A nanobody against a putative transcriptional regulator from Micromonosporaceae

The nanobody covers a surface of helices and loops on this regulator. The patch is largely acidic, with aspartates and glutamates set among arginines, threonines, a proline and a histidine. All structures here are predicted, and effects on binding are read from those models rather than measured.

Target sequence: MYVSARTDYAVRAMLAITADHPHLVKAAALAAAQDIPLSFLQGILLDLRRAGLLHSHRGVDGGYSLARPAEDITIGDVVRAVGGALTTVRGLPTTTTTYHGVATGLKDVWLDVEQAIENVVDHRTLAEITVSQIPTI

Starting nanobody: QVQLQESGGGLVQPGGSLRLSCAASGFFFDIRKNRWYRQAPGEEREFVAFILASDGYTNYADSVKGRFTISRDNGKNTLYLQMNSLKPEDTAVYFCVAVTRSNEQSWGQGTQVTVSS

Folding the sequences together gives this model.
């Protein structure tokens, strides 16, 4: 699994929005707080909205909010929303790979790696992560 | 598109138990996550629990922890919610939800659960 800048920023954006729930979070404020380029962040927020993880609200008082409770959103949900498959082999999803001859067993090795990644990222909710990191102000 | 049908709802006394079922039809191998949601009259939908298809990992809303158990029978593509120690506050329409590997969601029609003496 490669955690690109886009994926890292998407997870940080979702955590910041989770931490401010139920208040709306403006893209510019999020970009400043997380040190993310605003134009890059806006593309990420669009993908998260299209994946059903965020609602967007227009207007002067607008911004972003979670579309589902933080207890129902995992790190894996966010990663898939912006990056698609958790693991790839030669640029293809691990499930679509094929091998022949002496290499036939290799697919199961890559599927076991993907399962190990799922066991980490799909077991961690945004609620858990933000509870442990909520600032005492 | 995955089609979901809930069953097992009904009237039960406080302290009683119910088991909800959700049958999935279509290509079941694409489902990665199942959820239960509930909605009481005049309220927003509330998260109840989810289960992962990959390893059976579960998570629950605090209001149902220790009383409700989500489970899945992979051989039958059926989702269950065992509800024990039921309270009047658990009265709602219960919806099953399936999430595919492509992040598409499908919702069932809901089954009514009423907890009343």
């Amino acid at each position: 699994m490669y955690v690109s800048a886009r994926t890292d920023y998407a997870v940080r954006a979702m955590l910041a929005i989770t931490a401010d729930h139920p208040h709306l979070v403006k893209a510019a404020a999020l970009a400043a707080a997380q040190d993310i380029p605003l134009s890059f962040l806006q593309g990420i927020l669009l993908d998260l909205r299209r994946a059903g993880l965020l609602h967007s609200h227009r207007g002067v008082d607008g911004g972003y909010s979670l579309a589902r409770p933080a207890e129902d959103i995992t790190i894996g949900d966010v990663v898939r929303a912006v990056g698609g498959a958790l693991t790839t082999v030669r640029g293809l999803p691990t499930t679509t790979t094929t091998y022949h001859g002496v290499a036939t067993g290799l697919k199961d090795v890559w599927l076991d790696v993907e399962q190990a990644i799922e066991n980490v990222v799909d077991h961690r909710t945004l609620a858990e992560i933000t509870v442990s990191q909520i600032p005492t102000i | 598109q995955v089609q979901l049908q809930e069953s097992g709802g009904g009237l039960v006394q406080p302290g009683g138990s119910l088991r909800l079922s959700c049958a999935a039809s279509g290509f079941f191998f694409d489902i990665r996550k199942n959820r239960w949601y509930r909605q009481a009259p005049g309220e927003e939908r509330e998260f109840v629990a989810f289960i992962l298809a990959s390893d059976g990992y579960t998570n629950y809303a605090d209001s149902v922890k220790g009383r409700f158990t989500i489970s899945r029978d992979n051989g039958k593509n059926t989702l269950y919610l065992q509800m024990n120690s039921l309270k009047p506050e658990d009265t709602a329409v219960y919806f099953c939800v399936a999430v595919t590997r492509s992040n598409e969601q499908s919702w069932g029609q809901g089954t009514q659960v009423t907890v009343s003496s």

Numbering is sequential along each chain, with no antibody scheme applied. Every mutation is in the nanobody, and each variant is compared with the working design, the best one so far.

1. What is the expected effect of K33R on binding? Prediction: essentially none. Lys33 in CDR1 forms salt bridges with the target's Asp72 and Asp77 and a hydrogen bond to the Asp72 backbone. Arginine keeps the Asp77 bridge and still sits near the like-charged target Arg68, but lets go of Asp72. A new hydrogen bond from nanobody Ser54 to target Gln115 may offset that loss. The starting sequence remains the working design.

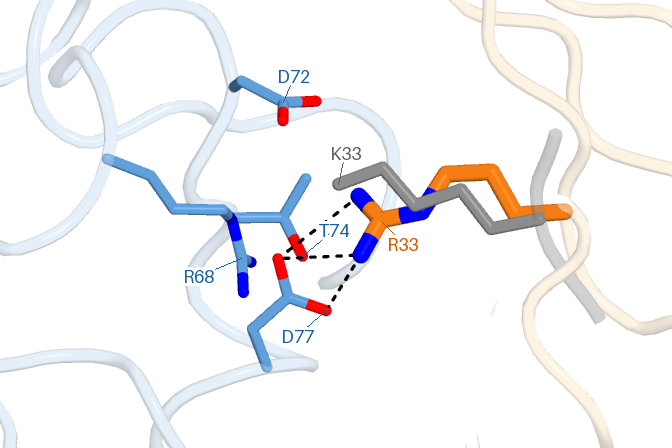
K33R beside target Arg68, Asp72, Thr74 and Asp77, with the old side chain gray, the new one orange and the target's residues blue. Only one of the repeated predictions is pictured each time, with dashes for its possible hydrogen bonds; the text counts only contacts that most of the models share.

2. Is F50H/D55L deleterious to binding? Prediction: yes, severely. In CDR2, Phe50 rests against the target's Asp72, Thr74 and Thr125, while Asp55 hydrogen-bonds to its His123. The variant has no reliably modelled position on the target. Histidine offers a smaller, more polar ring and leucine cannot make the hydrogen bond, so either could be responsible. Neither is kept.

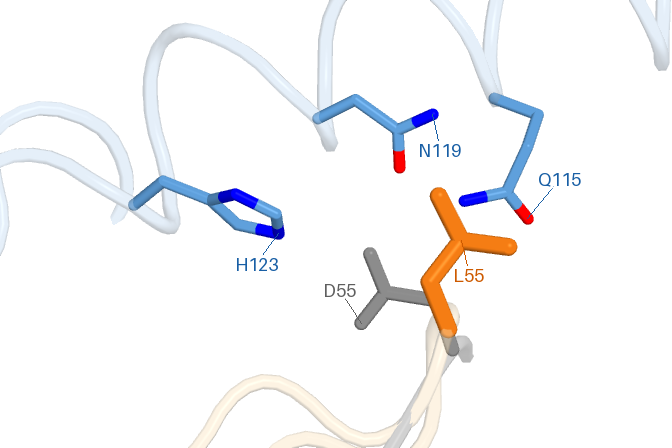
D55L near target Gln115, Asn119 and His123, with the variant laid onto the earlier design's pose.

3. Does R35H/S54K improve complementarity at the interface? Prediction: yes, binding improves. Arg35 in CDR1 bridges to target Asp72 but also presses against target Arg68, another positive charge. Histidine touches and hydrogen-bonds to Asp72 without that conflict. In CDR2, Ser54 only grazes the target's Gln115 and Glu118, whereas the longer lysine lies against Gln115, hydrogen-bonds to it and forms a salt bridge with Glu118. Both changes look helpful, though their shares cannot be separated, and both enter the working design.

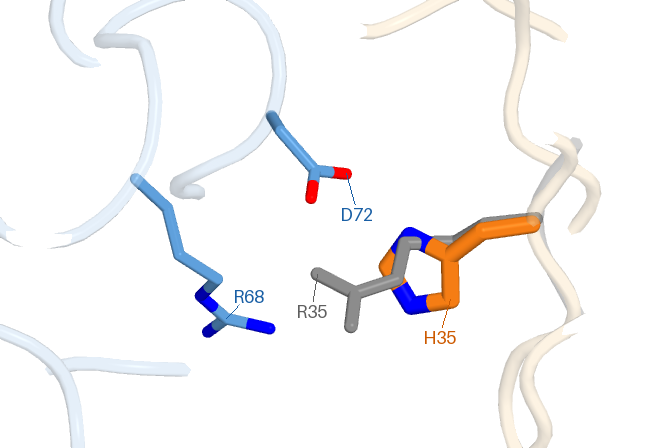
R35H beside target Arg68 and Asp72.

4. What is the expected effect of Y57R/N103D? Prediction: greatly diminished binding. Tyr57 in CDR2 lies against target His123 and hydrogen-bonds to its backbone, and Asn103 in CDR3 does the same with target Arg80. After mutation, the complex cannot be modelled with confidence. Losing the aromatic ring could be the cause, as could adding negative charge near an acidic surface. The pair is dropped.

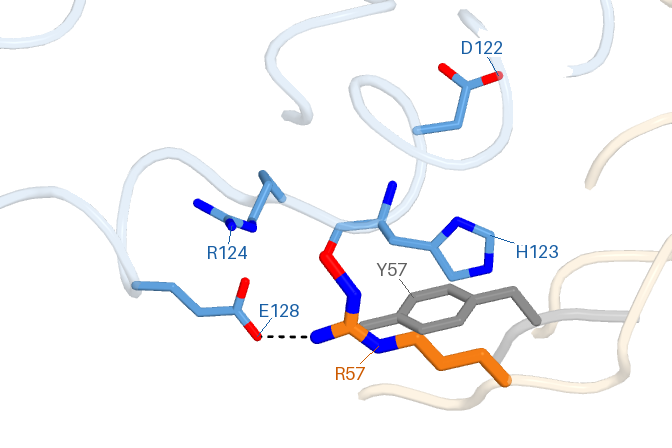
Y57R near target Asp122, His123, Arg124 and Glu128.

5. Is N103L deleterious to binding? Prediction: yes, it weakens binding. Leucine still touches target Arg80 and also reaches Ala81, but the hydrogen bond from Asn103 to the Arg80 backbone is gone. The added nonpolar contact apparently does not make up for the loss of the amide, so Asn103 stays.

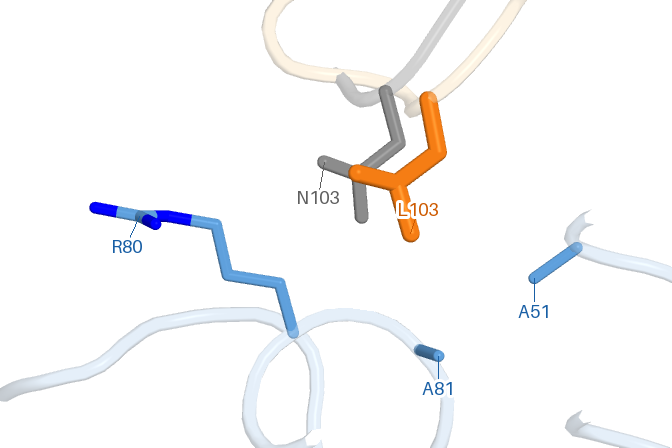
N103L beside target Ala51, Arg80 and Ala81.

6. Does L52I improve complementarity? Prediction: yes, binding is stronger. This CDR2 residue sits against target Asp122 both as leucine and as isoleucine, while nanobody Asp55 now also packs against target His123. Isoleucine branches closer to the backbone and may settle the loop into a closer fit, although the contacts change too little to establish this. L52I is carried forward.

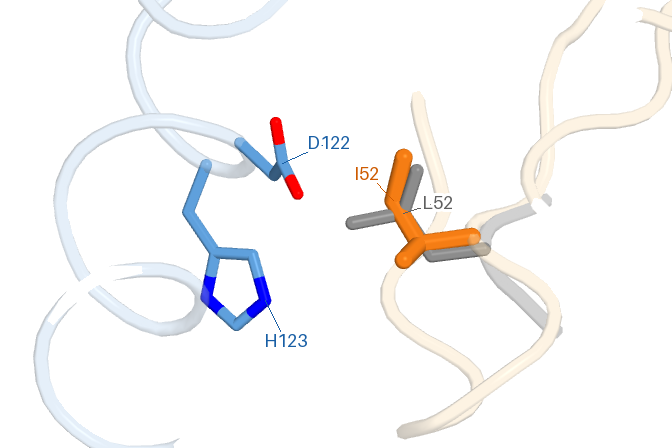
L52I beside target Asp122 and His123.

7. How is Y57L expected to affect binding? Prediction: it diminishes binding sharply. With no other mutation present, replacing the tyrosine that meets target His123 leaves no dependable model of the complex. Leucine is hydrophobic but has neither a flat ring nor a hydroxyl, which suggests that nonpolar bulk alone is not enough here. Tyr57 stays.

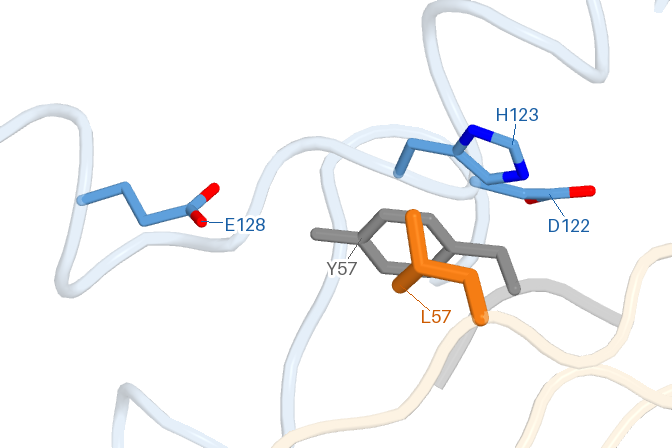
Y57L near target Asp122, His123 and Glu128.

8. Is F50W deleterious to binding? Prediction: yes, binding weakens. Tryptophan keeps the contacts of Phe50 with target Asp72, Thr74 and Thr125 and adds a hydrogen bond to the Glu71 backbone. However, nanobody Lys33 loses its bridge to Asp72, even as it moves clear of Arg68, and nanobody Ile52 parts from target Asp122. In this setting, the larger ring seems to gain locally at its neighbors' expense. The working design is unchanged.

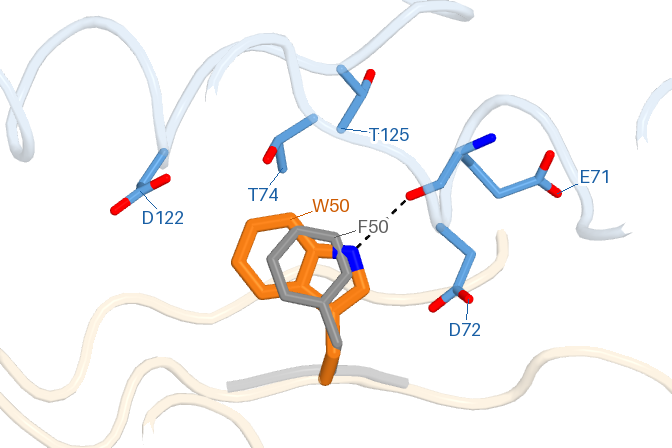
F50W among target Glu71, Asp72, Thr74, Asp122 and Thr125.

9. Does N34L/N103L improve complementarity? Prediction: no, binding worsens. Position 34 in CDR1 has no lasting target contact before or after. Leu103 gives up the hydrogen bond to the target's Arg80 backbone and touches Ala81 instead. Nanobody Arg32 gains a salt bridge with target Asp122, but in CDR2, Phe50, Ile52 and Asp55 lose their packing against target Thr74, Asp122 and His123, respectively. The result agrees with N103L alone and leaves the role of N34L unclear. Neither is kept.

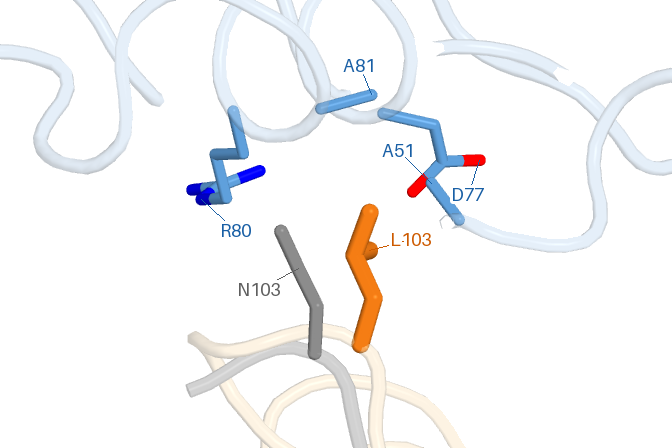
N103L near target Ala51, Asp77, Arg80 and Ala81.

10. What is the expected effect of Y57E/R101Q? Prediction: much weaker binding. Tyr57 engages target His123, whereas Arg101 in CDR3 only brushes the target's Thr95, Glu114 and Glu118. No trustworthy bound arrangement emerges for the variant. Glutamate removes the ring and brings negative charge near target Asp122 and Glu128, a plausible cause, though the loss of the arginine's charge may contribute. Both mutations are discarded.

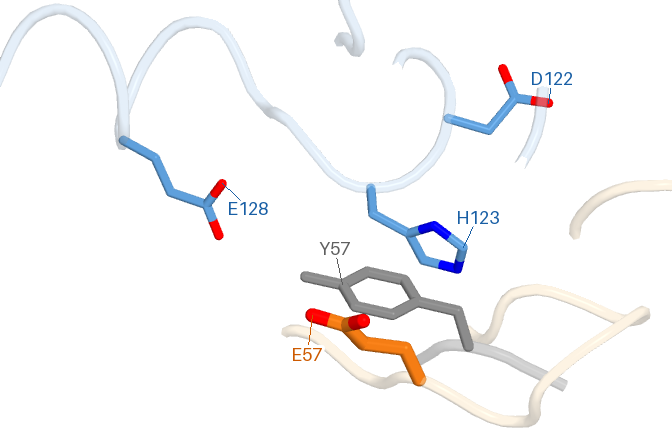
Y57E near target Asp122, His123 and Glu128.

11. Is F50W/V99T deleterious to binding? Prediction: no, it is advantageous. Trp50 again touches target Asp72, Thr74 and Thr125 and hydrogen-bonds to the Glu71 backbone. This time nanobody Lys33 keeps its Asp72 bridge while moving clear of target Arg68, and nanobody Gln105 comes to rest against that arginine. Nanobody Asp55 loses its packing against target His123, and Tyr57 its hydrogen bond there. Since F50W alone does worse in the same working design, V99T makes the difference. Position 99 in CDR3 has no steady target contact as either valine or threonine, so the effect is presumably indirect, perhaps through loop shape. Both mutations are carried forward.

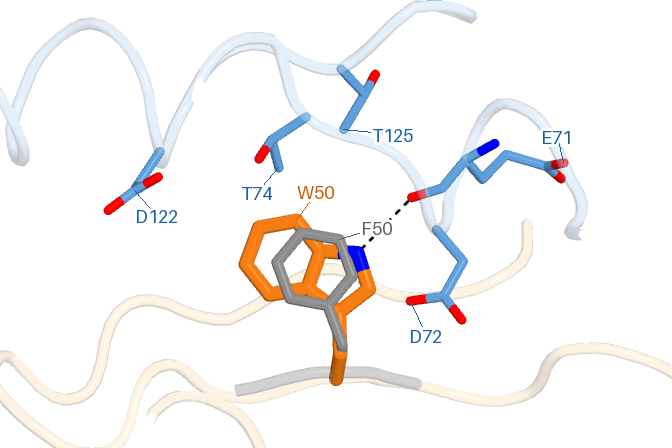
F50W beside target Glu71, Asp72, Thr74, Asp122 and Thr125.

12. Does Y57T improve complementarity? Prediction: no, binding becomes far worse. In the working design, Tyr57 lies against target His123 without the backbone hydrogen bond, yet replacing it still leaves the nanobody with no convincing placement. Threonine has a hydroxyl but is short and lacks a ring, which points to the size and shape of tyrosine as important. Tyr57 is retained.

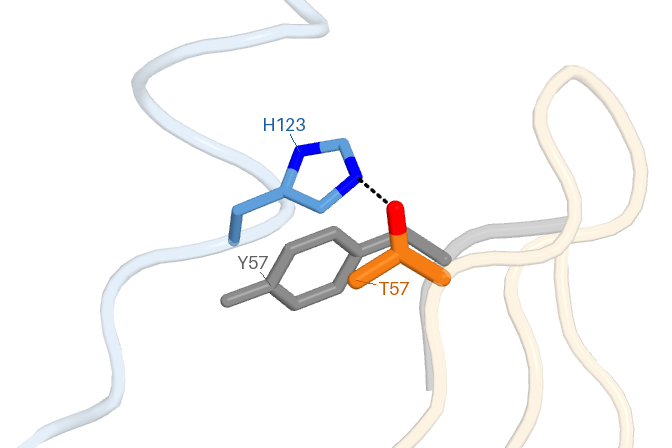
Y57T near target His123.

13. What is the expected effect of K33R/W50Y? Prediction: enhanced binding. Arg33 reproduces the lysine's salt bridges with target Asp72 and Asp77 and its hydrogen bond to the Asp72 backbone. Tyr50 stays against target Asp72 and Thr125 but gives up Thr74 and the Glu71 hydrogen bond. Elsewhere, nanobody Asn103 gains hydrogen bonds to target Arg68 and the Ala51 backbone, while Lys54 loses its packing against target Gln115. The smaller ring may leave room for arginine, but neither mutation is tested alone in this background. Both join the working design.

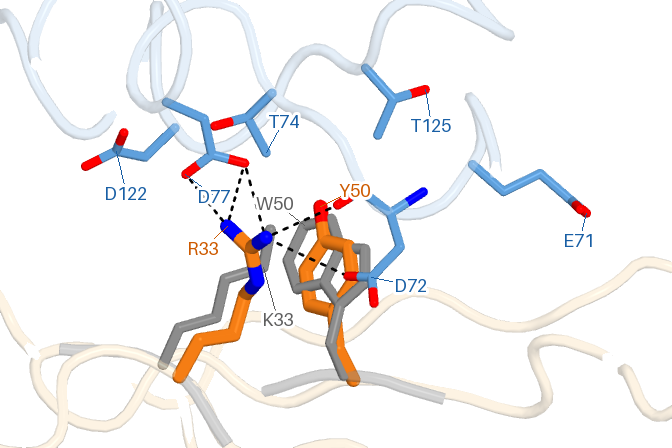
W50Y and K33R among target Glu71, Asp72, Thr74, Asp77, Asp122 and Thr125.

14. Is Y57R/N59S deleterious to binding? Prediction: yes, strongly. Arg57 still touches target His123 but lacks the backbone hydrogen bond that Tyr57 makes in the current working design. Also in CDR2, Asn59 hydrogen-bonds to the target's Glu71 backbone, which the shorter serine no longer reaches. Nanobody Asn103 trades its bonds to target Ala51 and Arg68 for one to the Asp77 backbone. New packing of nanobody Ile52 on His123 and Lys54 on Gln115 apparently cannot compensate. The pair is dropped.

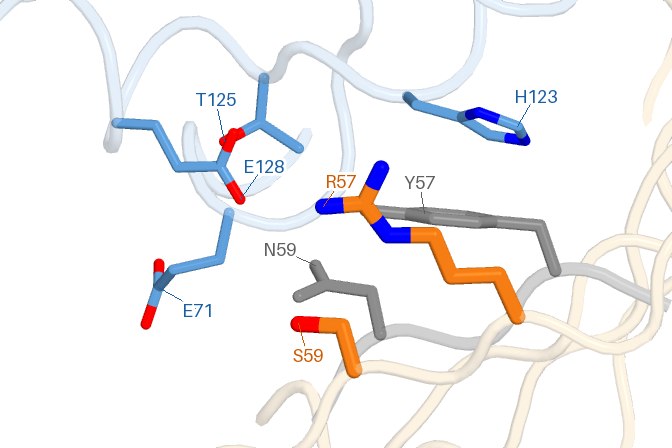
Y57R and N59S near target Glu71, His123, Thr125 and Glu128.

15. Does R33Y/Y57A improve complementarity? Prediction: no, binding worsens greatly. Tyrosine at 33 removes the charge that pairs with target Asp72 and Asp77, and alanine at 57 removes the ring that meets target His123. The model gives no credible complex, and either loss could account for that. Neither mutation is kept.

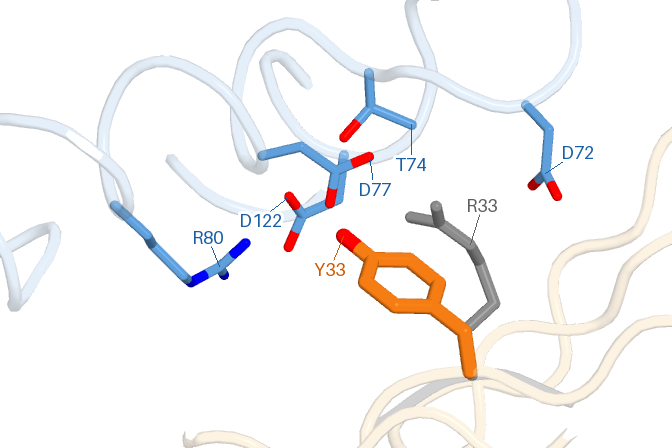
R33Y near target Asp72, Thr74, Asp77, Arg80 and Asp122, with the variant laid onto the earlier design's pose.

The best design overall is variant 13, which differs from the start by K33R/R35H/F50Y/L52I/S54K/V99T. Its interface is modelled with confidence, and its predicted binding is far better than that of the starting nanobody.

Final nanobody: QVQLQESGGGLVQPGGSLRLSCAASGFFFDIRRNHWYRQAPGEEREFVAYIIAKDGYTNYADSVKGRFTISRDNGKNTLYLQMNSLKPEDTAVYFCVATTRSNEQSWGQGTQVTVSS

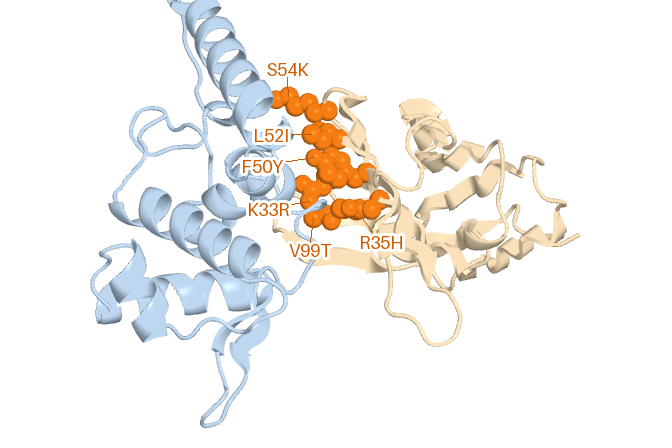
The whole final complex, with the target pale blue, the nanobody pale orange and the side chains that differ from the start shown as orange spheres.

For this target, the predictions favor positive charges facing its acidic residues: nanobody Arg32 at Asp77, arginine or lysine at 33 for Asp72 and Asp77, and Lys54 at Glu118. Around target Asp72 and the neighboring loop residues, they favor hydrogen bonds from nanobody His35, Tyr37 and Asn59, with aromatic packing from Phe47 and position 50. The best ring at 50 seems to depend on the surrounding sequence, and Thr99 helps alongside tryptophan without steadily touching the target.

At target Asp122 and His123, the models prefer nanobody Ile52, Asp55 and above all Tyr57. Every variant lacking that tyrosine fares far worse, although no other aromatic residue is tried there. Position 103 does better with the hydrogen-bonding amide of asparagine. The predictions argue against a nonaromatic residue at 57 and leucine at 103, and more tentatively against an arginine at 35 crowding the target's Arg68.